User: What is the target, and where does the binder sit on it?

Model: The target is VapC, a bacterial ribonuclease. The binder, a nanobody, is modelled against a mostly helical surface that mixes alanines and leucines with arginines and glutamates.

User: Here are the sequences, each numbered sequentially rather than by an antibody scheme.

Target: MIHLDTSVLVDALTGPRRSARALRRAIEQGERILLSTLVVYEWLRGPRSDEELAAQEALFPRESAVAFGREEAALAATLYRAVRRPRGREIDLAVAACAITHGAQFWTLNSEDFRDVPELALFAPGGA

Starting nanobody: EVQLVESGGGLVQAGGSLRLSCAASGSISSFLFAGWYRQAPGKQRVVVASIRSDGATFYSNSVKGRFTISRDNAKNTVYLQMNSLKPEDTAVYYCWLLDLDFESYWGQGTQVTVSS

Structure prediction before any mutation:
């Protein structure tokens, strides 16, 4: 089970679609892919074409997004107190909390920004 | 370039059924997803149903239990069986394919009108 960060979603579905092949491979291998409603928010507020929105809805329908609810809020607050430089990272920590509460590996293009987050398992595409 | 042609739309009474077909000009087995979107007057185009290359299906909550998506790779055709139709299902229905590079291809649309 893999939770996508917004960075991977954008890199897979927009521009040169550099992450598309890795994401397609994960889907074809039967991996369950999750988006939280926070990632959906970041995706929809950006400059998306109708084609990019259609692709996102086919792959990861908003109806199937996992909520940022009470459990995630409590965990996000715990993570905020646990990391050394939490200011400016509020959304990132909230998304990470969604991945942790669902037992998912977290897939991001910014893995160095998440290495200090306790209990977060990072996904490494293409290998180990 | 893949061309998509929808058929099977029309006027039907509430509670009735229609079957939409989408004929592709090329092999649909090479696409990651096939599906149906709809657009009601004054509203955004939204997903109705999709089917992945391995046969996994998705249905929006508004149609779950009433609509069935299927495909026939030999005929390069995608189907939407629509049962228990409601006036709220009135829309232009668009066939759609998503290729392995996540590029979308759209049909011209077919009108479905459900009268009370």
């Amino acid at each position: 089970m893999i939770h996508l960060d917004t960075s991977v979603l954008v890199d897979a579905l927009t521009g040169p679609r550099r992450s598309a092949r890795a994401l397609r491979r994960a889907i074809e291998q039967g991996e369950r892919i999750l988006l939280s409603t926070l990632v959906v928010y970041e995706w929809l507020r950006g400059p998306r074409s109708d084609e990019e929105l259609a692709a996102q809805e086919a792959l990861f329908p908003r109806e199937s997004a996992v909520a940022f609810g009470r459990e995630e809020a409590a965990l996000a607050a715990t993570l905020y107190r646990a990391v050394r430089r939490p200011r400016g990272r509020e959304i990132d920590l909230a998304v990470a909390a969604c991945a942790i509460t669902h037992g998912a590996q977290f897939w991001t293009l910014n893995s160095e920004d998440f290495r200090d987050v306790p209990e977060l398992a990072l996904f490494a595409p293409g290998g180990a | 370039e893949v061309q998509l042609v929808e058929s099977g739309g029309g006027l039907v009474q509430a509670g009735g059924s229609l079957r939409l077909s989408c004929a592709a000009s090329g092999s649909i087995s090479s696409f990651l997803f096939a599906g149906w979107y709809r657009q009601a007057p004054g509203k955004q185009r939204v997903v109705v149903a999709s089917i992945r290359s391995d046969g996994a299906t998705f249905y929006s909550n508004s149609v779950k239990g009433r609509f069935t998506i299927s495909r026939d790779n030999a005929k390069n055709t995608v189907y939407l069986q629509m049962n228990s139709l409601k006036p709220e299902d009135t829309a232009v229905y668009y066939c759609w394919l998503l290729d392995l590079d996540f590029e979308s291809y759209w049909g011209q649309g077919t009108q479905v009108t459900v009268s009370s």

What are the comparisons based on?

Model: Every structure and binding outcome here is a computational prediction, and none comes from an assay.

User: The first trial pairs L100M with F102Y in the binder's CDR3. What happens?

Model: Computed binding goes down sharply, so the starting design stays. Binder Leu100 originally rests against target Arg24 and forms a backbone hydrogen bond with it, while Phe102 nestles among target Ala12, Leu13, Ala20, Leu23, Arg24 and Leu59. The variant has no reliable pose. A hydroxyl may suit that greasy pocket poorly, but either swap could be responsible.

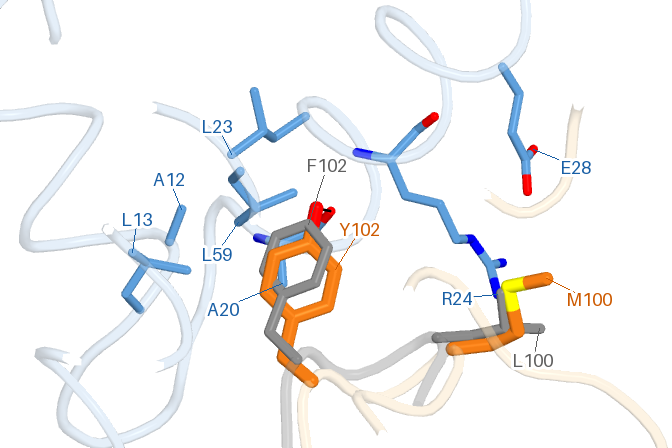
L100M and F102Y, with old side chains gray, new ones orange and target residues, including Leu13, Arg24 and Leu59, blue. Dashes in these pictures mark polar contacts in a single prediction; the description keeps to bonds found in a majority of the models.

User: What about L32F in CDR1?

Model: It scores above the start and is carried forward. Leu32 only grazes target Glu28 and Leu59, whereas Phe32 lies against both, plus Arg24 and Ile27. The larger ring probably fills space that leucine leaves open. Binder Phe102 also gains a backbone hydrogen bond to target Arg17.

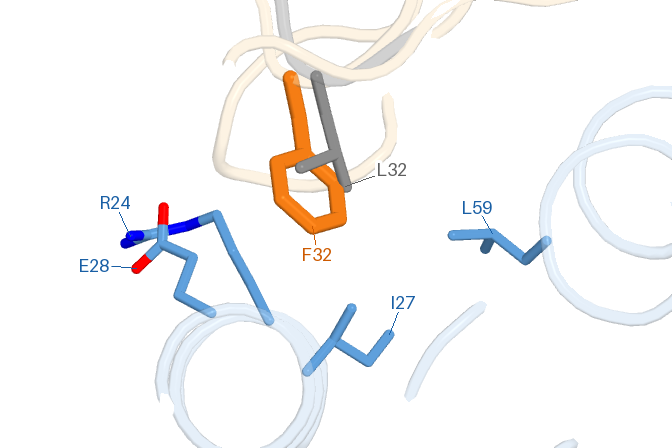
L32F beside target Arg24, Ile27, Glu28 and Leu59.

User: And F32R at the same position?

Model: It is predicted to impair binding severely, so Phe32 stays. No dependable pose emerges to compare with the ring's packing, but a positive charge plausibly fits badly beside target Arg24 and the nonpolar Ile27 and Leu59.

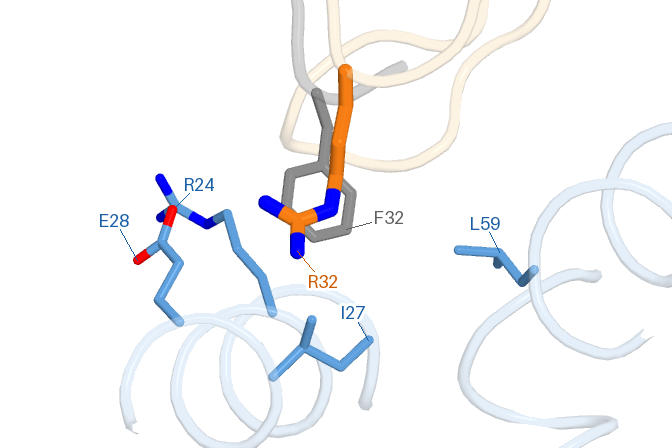
F32R with target Arg24, Ile27, Glu28 and Leu59.

User: How does F58Q in CDR2 fare?

Model: It scores about level with the best design so far and is not kept. Binder Phe58 leans on target Pro61, while glutamine merely brushes target Ala58. That proline contact seems to add little.

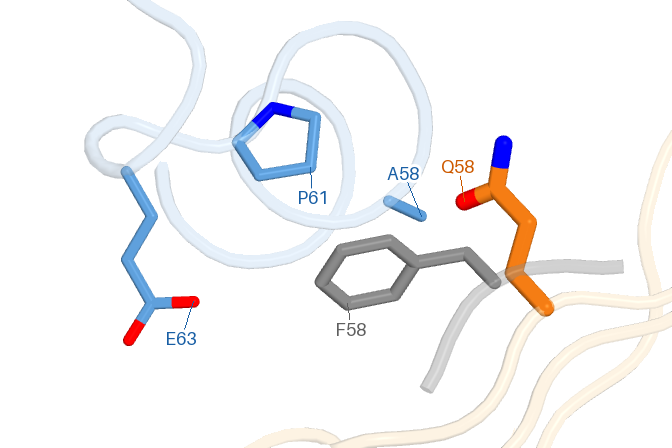
F58Q near target Ala58, Pro61 and Glu63.

User: What does F33N do in CDR1?

Model: Computed binding is essentially unchanged, and Phe33 stays. Its ring sits against target Leu59, whereas asparagine hardly reaches Ala58 or Leu59, suggesting that the ring brings little net benefit.

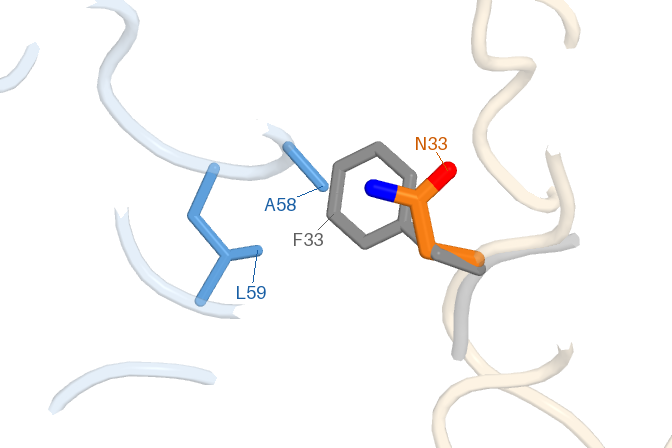
F33N beside target Ala58 and Leu59.

User: What about R52Y in CDR2 together with F102L?

Model: The calculation strongly disfavors the pair, and both are dropped. Binder Arg52 presses on target Ile27, which tyrosine only skims. Leu102 retains target Leu13 and Ala20 but loses the rest of the pocket and the Arg17 hydrogen bond. Binder Phe32 also loses target Leu59. Poorer packing is the likely cause, though the two swaps cannot be separated.

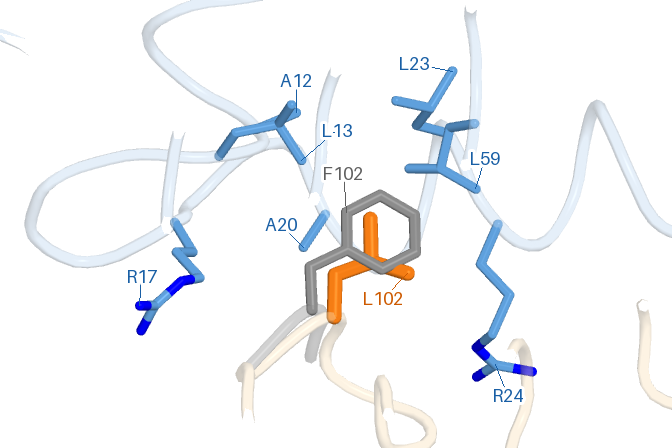
F102L among target residues including Leu13, Ala20, Leu23 and Leu59.

User: And L98F with F102V, both in CDR3?

Model: This trial scores far below the best design so far, so neither is kept. Phe98 reaches target Ala55 as well as the Leu59 that leucine touches, but Val102 gives up the pocket, holding only the backbone bond to target Arg17. The pose shifts, and despite some new contacts, binder Leu100 and Glu103 lose their bonds to target Arg24 and Arg17, respectively. Valine may be too short to anchor the loop, although Phe98 could also contribute.

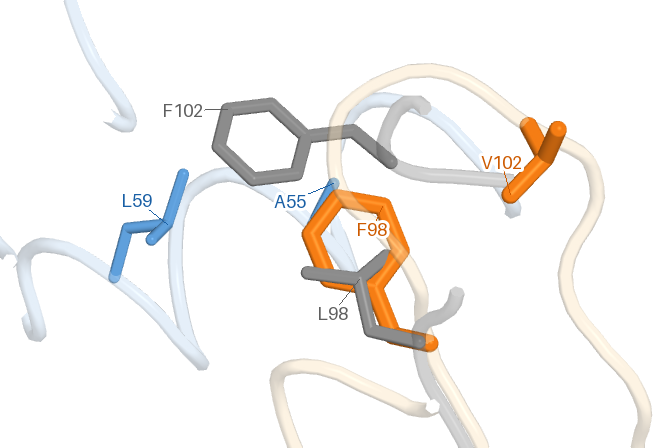
L98F and F102V with target Ala55 and Leu59, the old binder laid onto the new pose.

User: What comes of combining F33I and F58Y?

Model: Computed binding goes up, and both swaps join Phe32. Ile33 touches target Ala58 in addition to Leu59. Binder Tyr58 preserves the ring contact with target Pro61 and adds a hydrogen bond to Glu63, whose carboxylate suits a hydroxyl partner. Either swap, or both, could supply the gain.

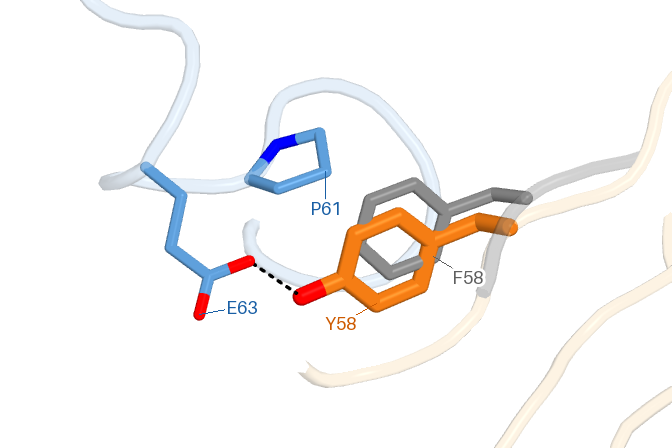
F58Y beside target Pro61 and Glu63.

User: How about F32D with S104A in CDR3?

Model: Together they are predicted to impair binding greatly and are discarded. Asp32 trades the ring's broad packing for a glancing touch on target Arg24, and puts a negative charge near Glu28. Binder residue 104 scarcely meets target Glu51 either way. That points toward position 32 without isolating it.

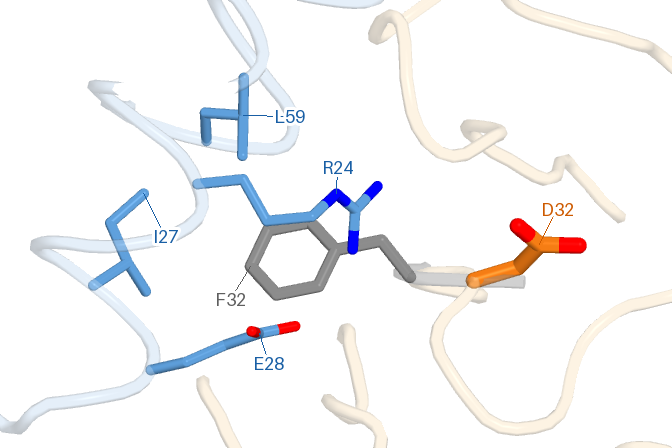
F32D with target Arg24, Ile27, Glu28 and Leu59.

User: What does D101E do in CDR3?

Model: The calculation has no clear preference, so Asp101 stays. Aspartate only skirts target Arg17, Ala20 and Arg21 here, while the longer glutamate forms a salt bridge with Arg21 and a backbone hydrogen bond to Arg17. The cost of shedding water may offset these bonds.

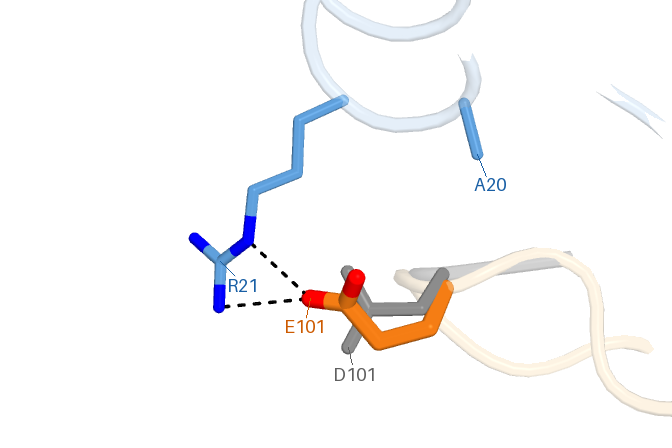
D101E near target Ala20 and Arg21.

User: And L100W next door?

Model: It scores below the best design so far, and Leu100 remains. Both residues pack against target Arg24 and make the backbone hydrogen bond, but binder Phe32 now loses target Glu28. The bulky indole may disturb nearby packing while adding nothing.

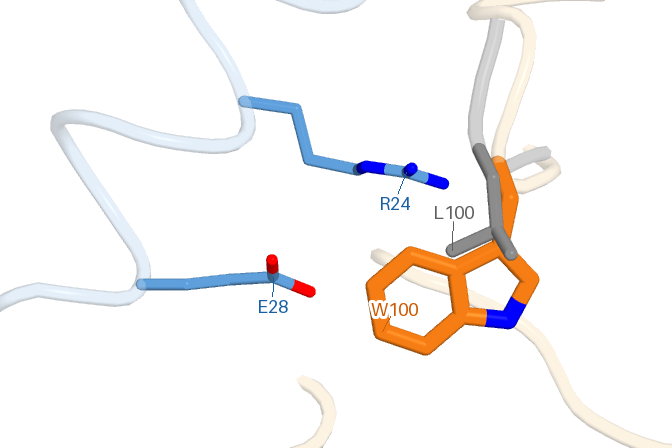
L100W beside target Arg24 and Glu28.

User: What happens with E103R in CDR3?

Model: It is predicted to improve binding and is carried forward. Glu103 has a salt bridge with target Arg17, whereas Arg103 lies against that residue despite their like charges. Binder Ser104 gains a backbone hydrogen bond to target Glu51, while some packing on target Ala55 and Ala58 disappears. These contacts do not readily explain the gain.

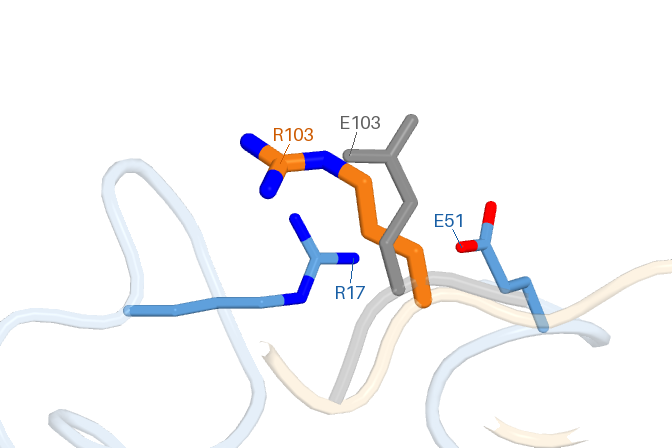
E103R with target Arg17 and Glu51.

User: How does W96Y, at the base of CDR3, fare?

Model: Computed binding goes up by a large margin, making this the best design so far. Trp96 contacts target Ala58, while Tyr96 covers both Ala54 and Ala58. Binder Ile33 regains target Ala58, and binder Asp101 and Trp106 gain hydrogen bonds to target Arg17 and Glu51, respectively, though binder Ser104 lets go of Glu51. The smaller ring may let the nanobody settle better against the alanine-rich helix.

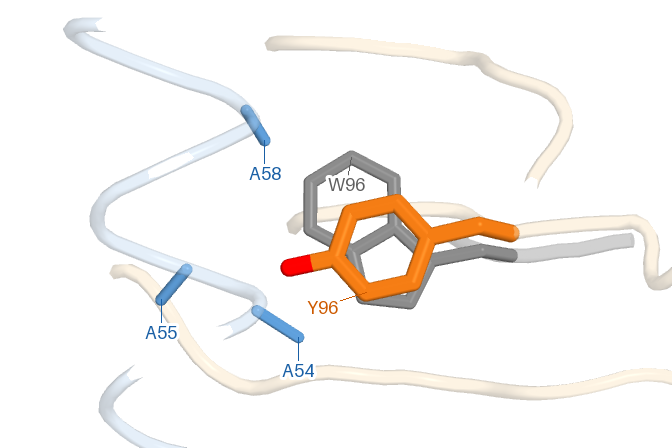
W96Y beside target Ala54, Ala55 and Ala58.

User: What about I33F, restoring the original residue?

Model: It is heavily disfavored by the calculation, so Ile33 stays. Isoleucine contacts target Ala58 and Leu59, but phenylalanine now holds only Ala58, and binder Asp101 loses its backbone bond to target Arg17. This isolates a benefit of isoleucine in the present design. Since asparagine and phenylalanine tie in the earlier trial, a compact nonpolar shape probably matters more than bulk.

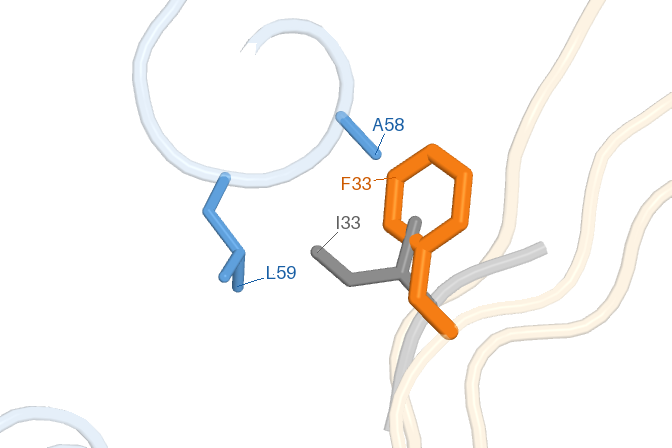
I33F beside target Ala58 and Leu59.

User: And D101N?

Model: Computed binding holds roughly steady, and Asp101 is retained. In this design aspartate has a salt bridge with target Arg21 and a backbone bond to Arg17, while asparagine just brushes Arg17 and Ala20. As with glutamate, these polar links appear to count for little.

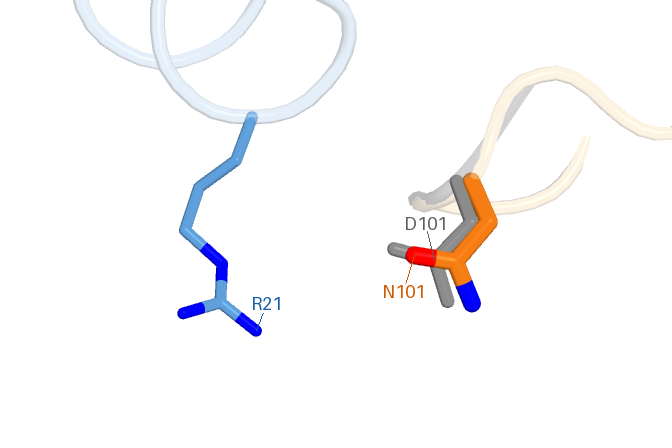
D101N near target Arg21.

User: Which design is best overall?

Model: The one carrying L32F, F33I, F58Y, W96Y and E103R. It scores far above the start, and its interface is predicted with confidence.

Final nanobody: EVQLVESGGGLVQAGGSLRLSCAASGSISSFFIAGWYRQAPGKQRVVVASIRSDGATYYSNSVKGRFTISRDNAKNTVYLQMNSLKPEDTAVYYCYLLDLDFRSYWGQGTQVTVSS

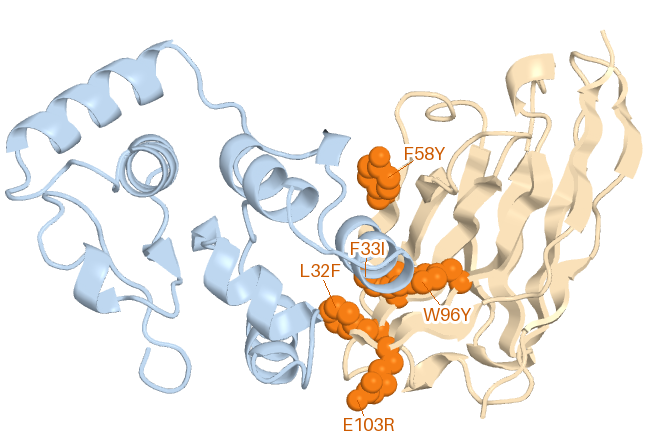
The whole final complex, with the target pale blue, the binder pale orange and side chains that differ from the start as orange spheres.

User: So what does this target want from a binder?

Model: The predictions favor well-fitted nonpolar packing around target Leu59. On the binder, that means phenylalanine at 102 for the pocket by target Leu13 and Leu23, another at 32 against target Ile27, and a compact isoleucine at 33. Tyrosine is preferred to tryptophan at 96, facing target Ala54 and Ala58.

Around that core, the favored design has Leu100 against target Arg24, Tyr58 offering a hydroxyl to target Glu63, and arginine rather than glutamate at 103. Tyr58's own contribution is untested, and the reason for Arg103's is unclear. Position 101 accepts aspartate, glutamate or asparagine.

The predictions argue against charge at binder position 32 and bulky rings at 33 or 100. They also discourage replacing Phe102, although every such trial includes a second swap.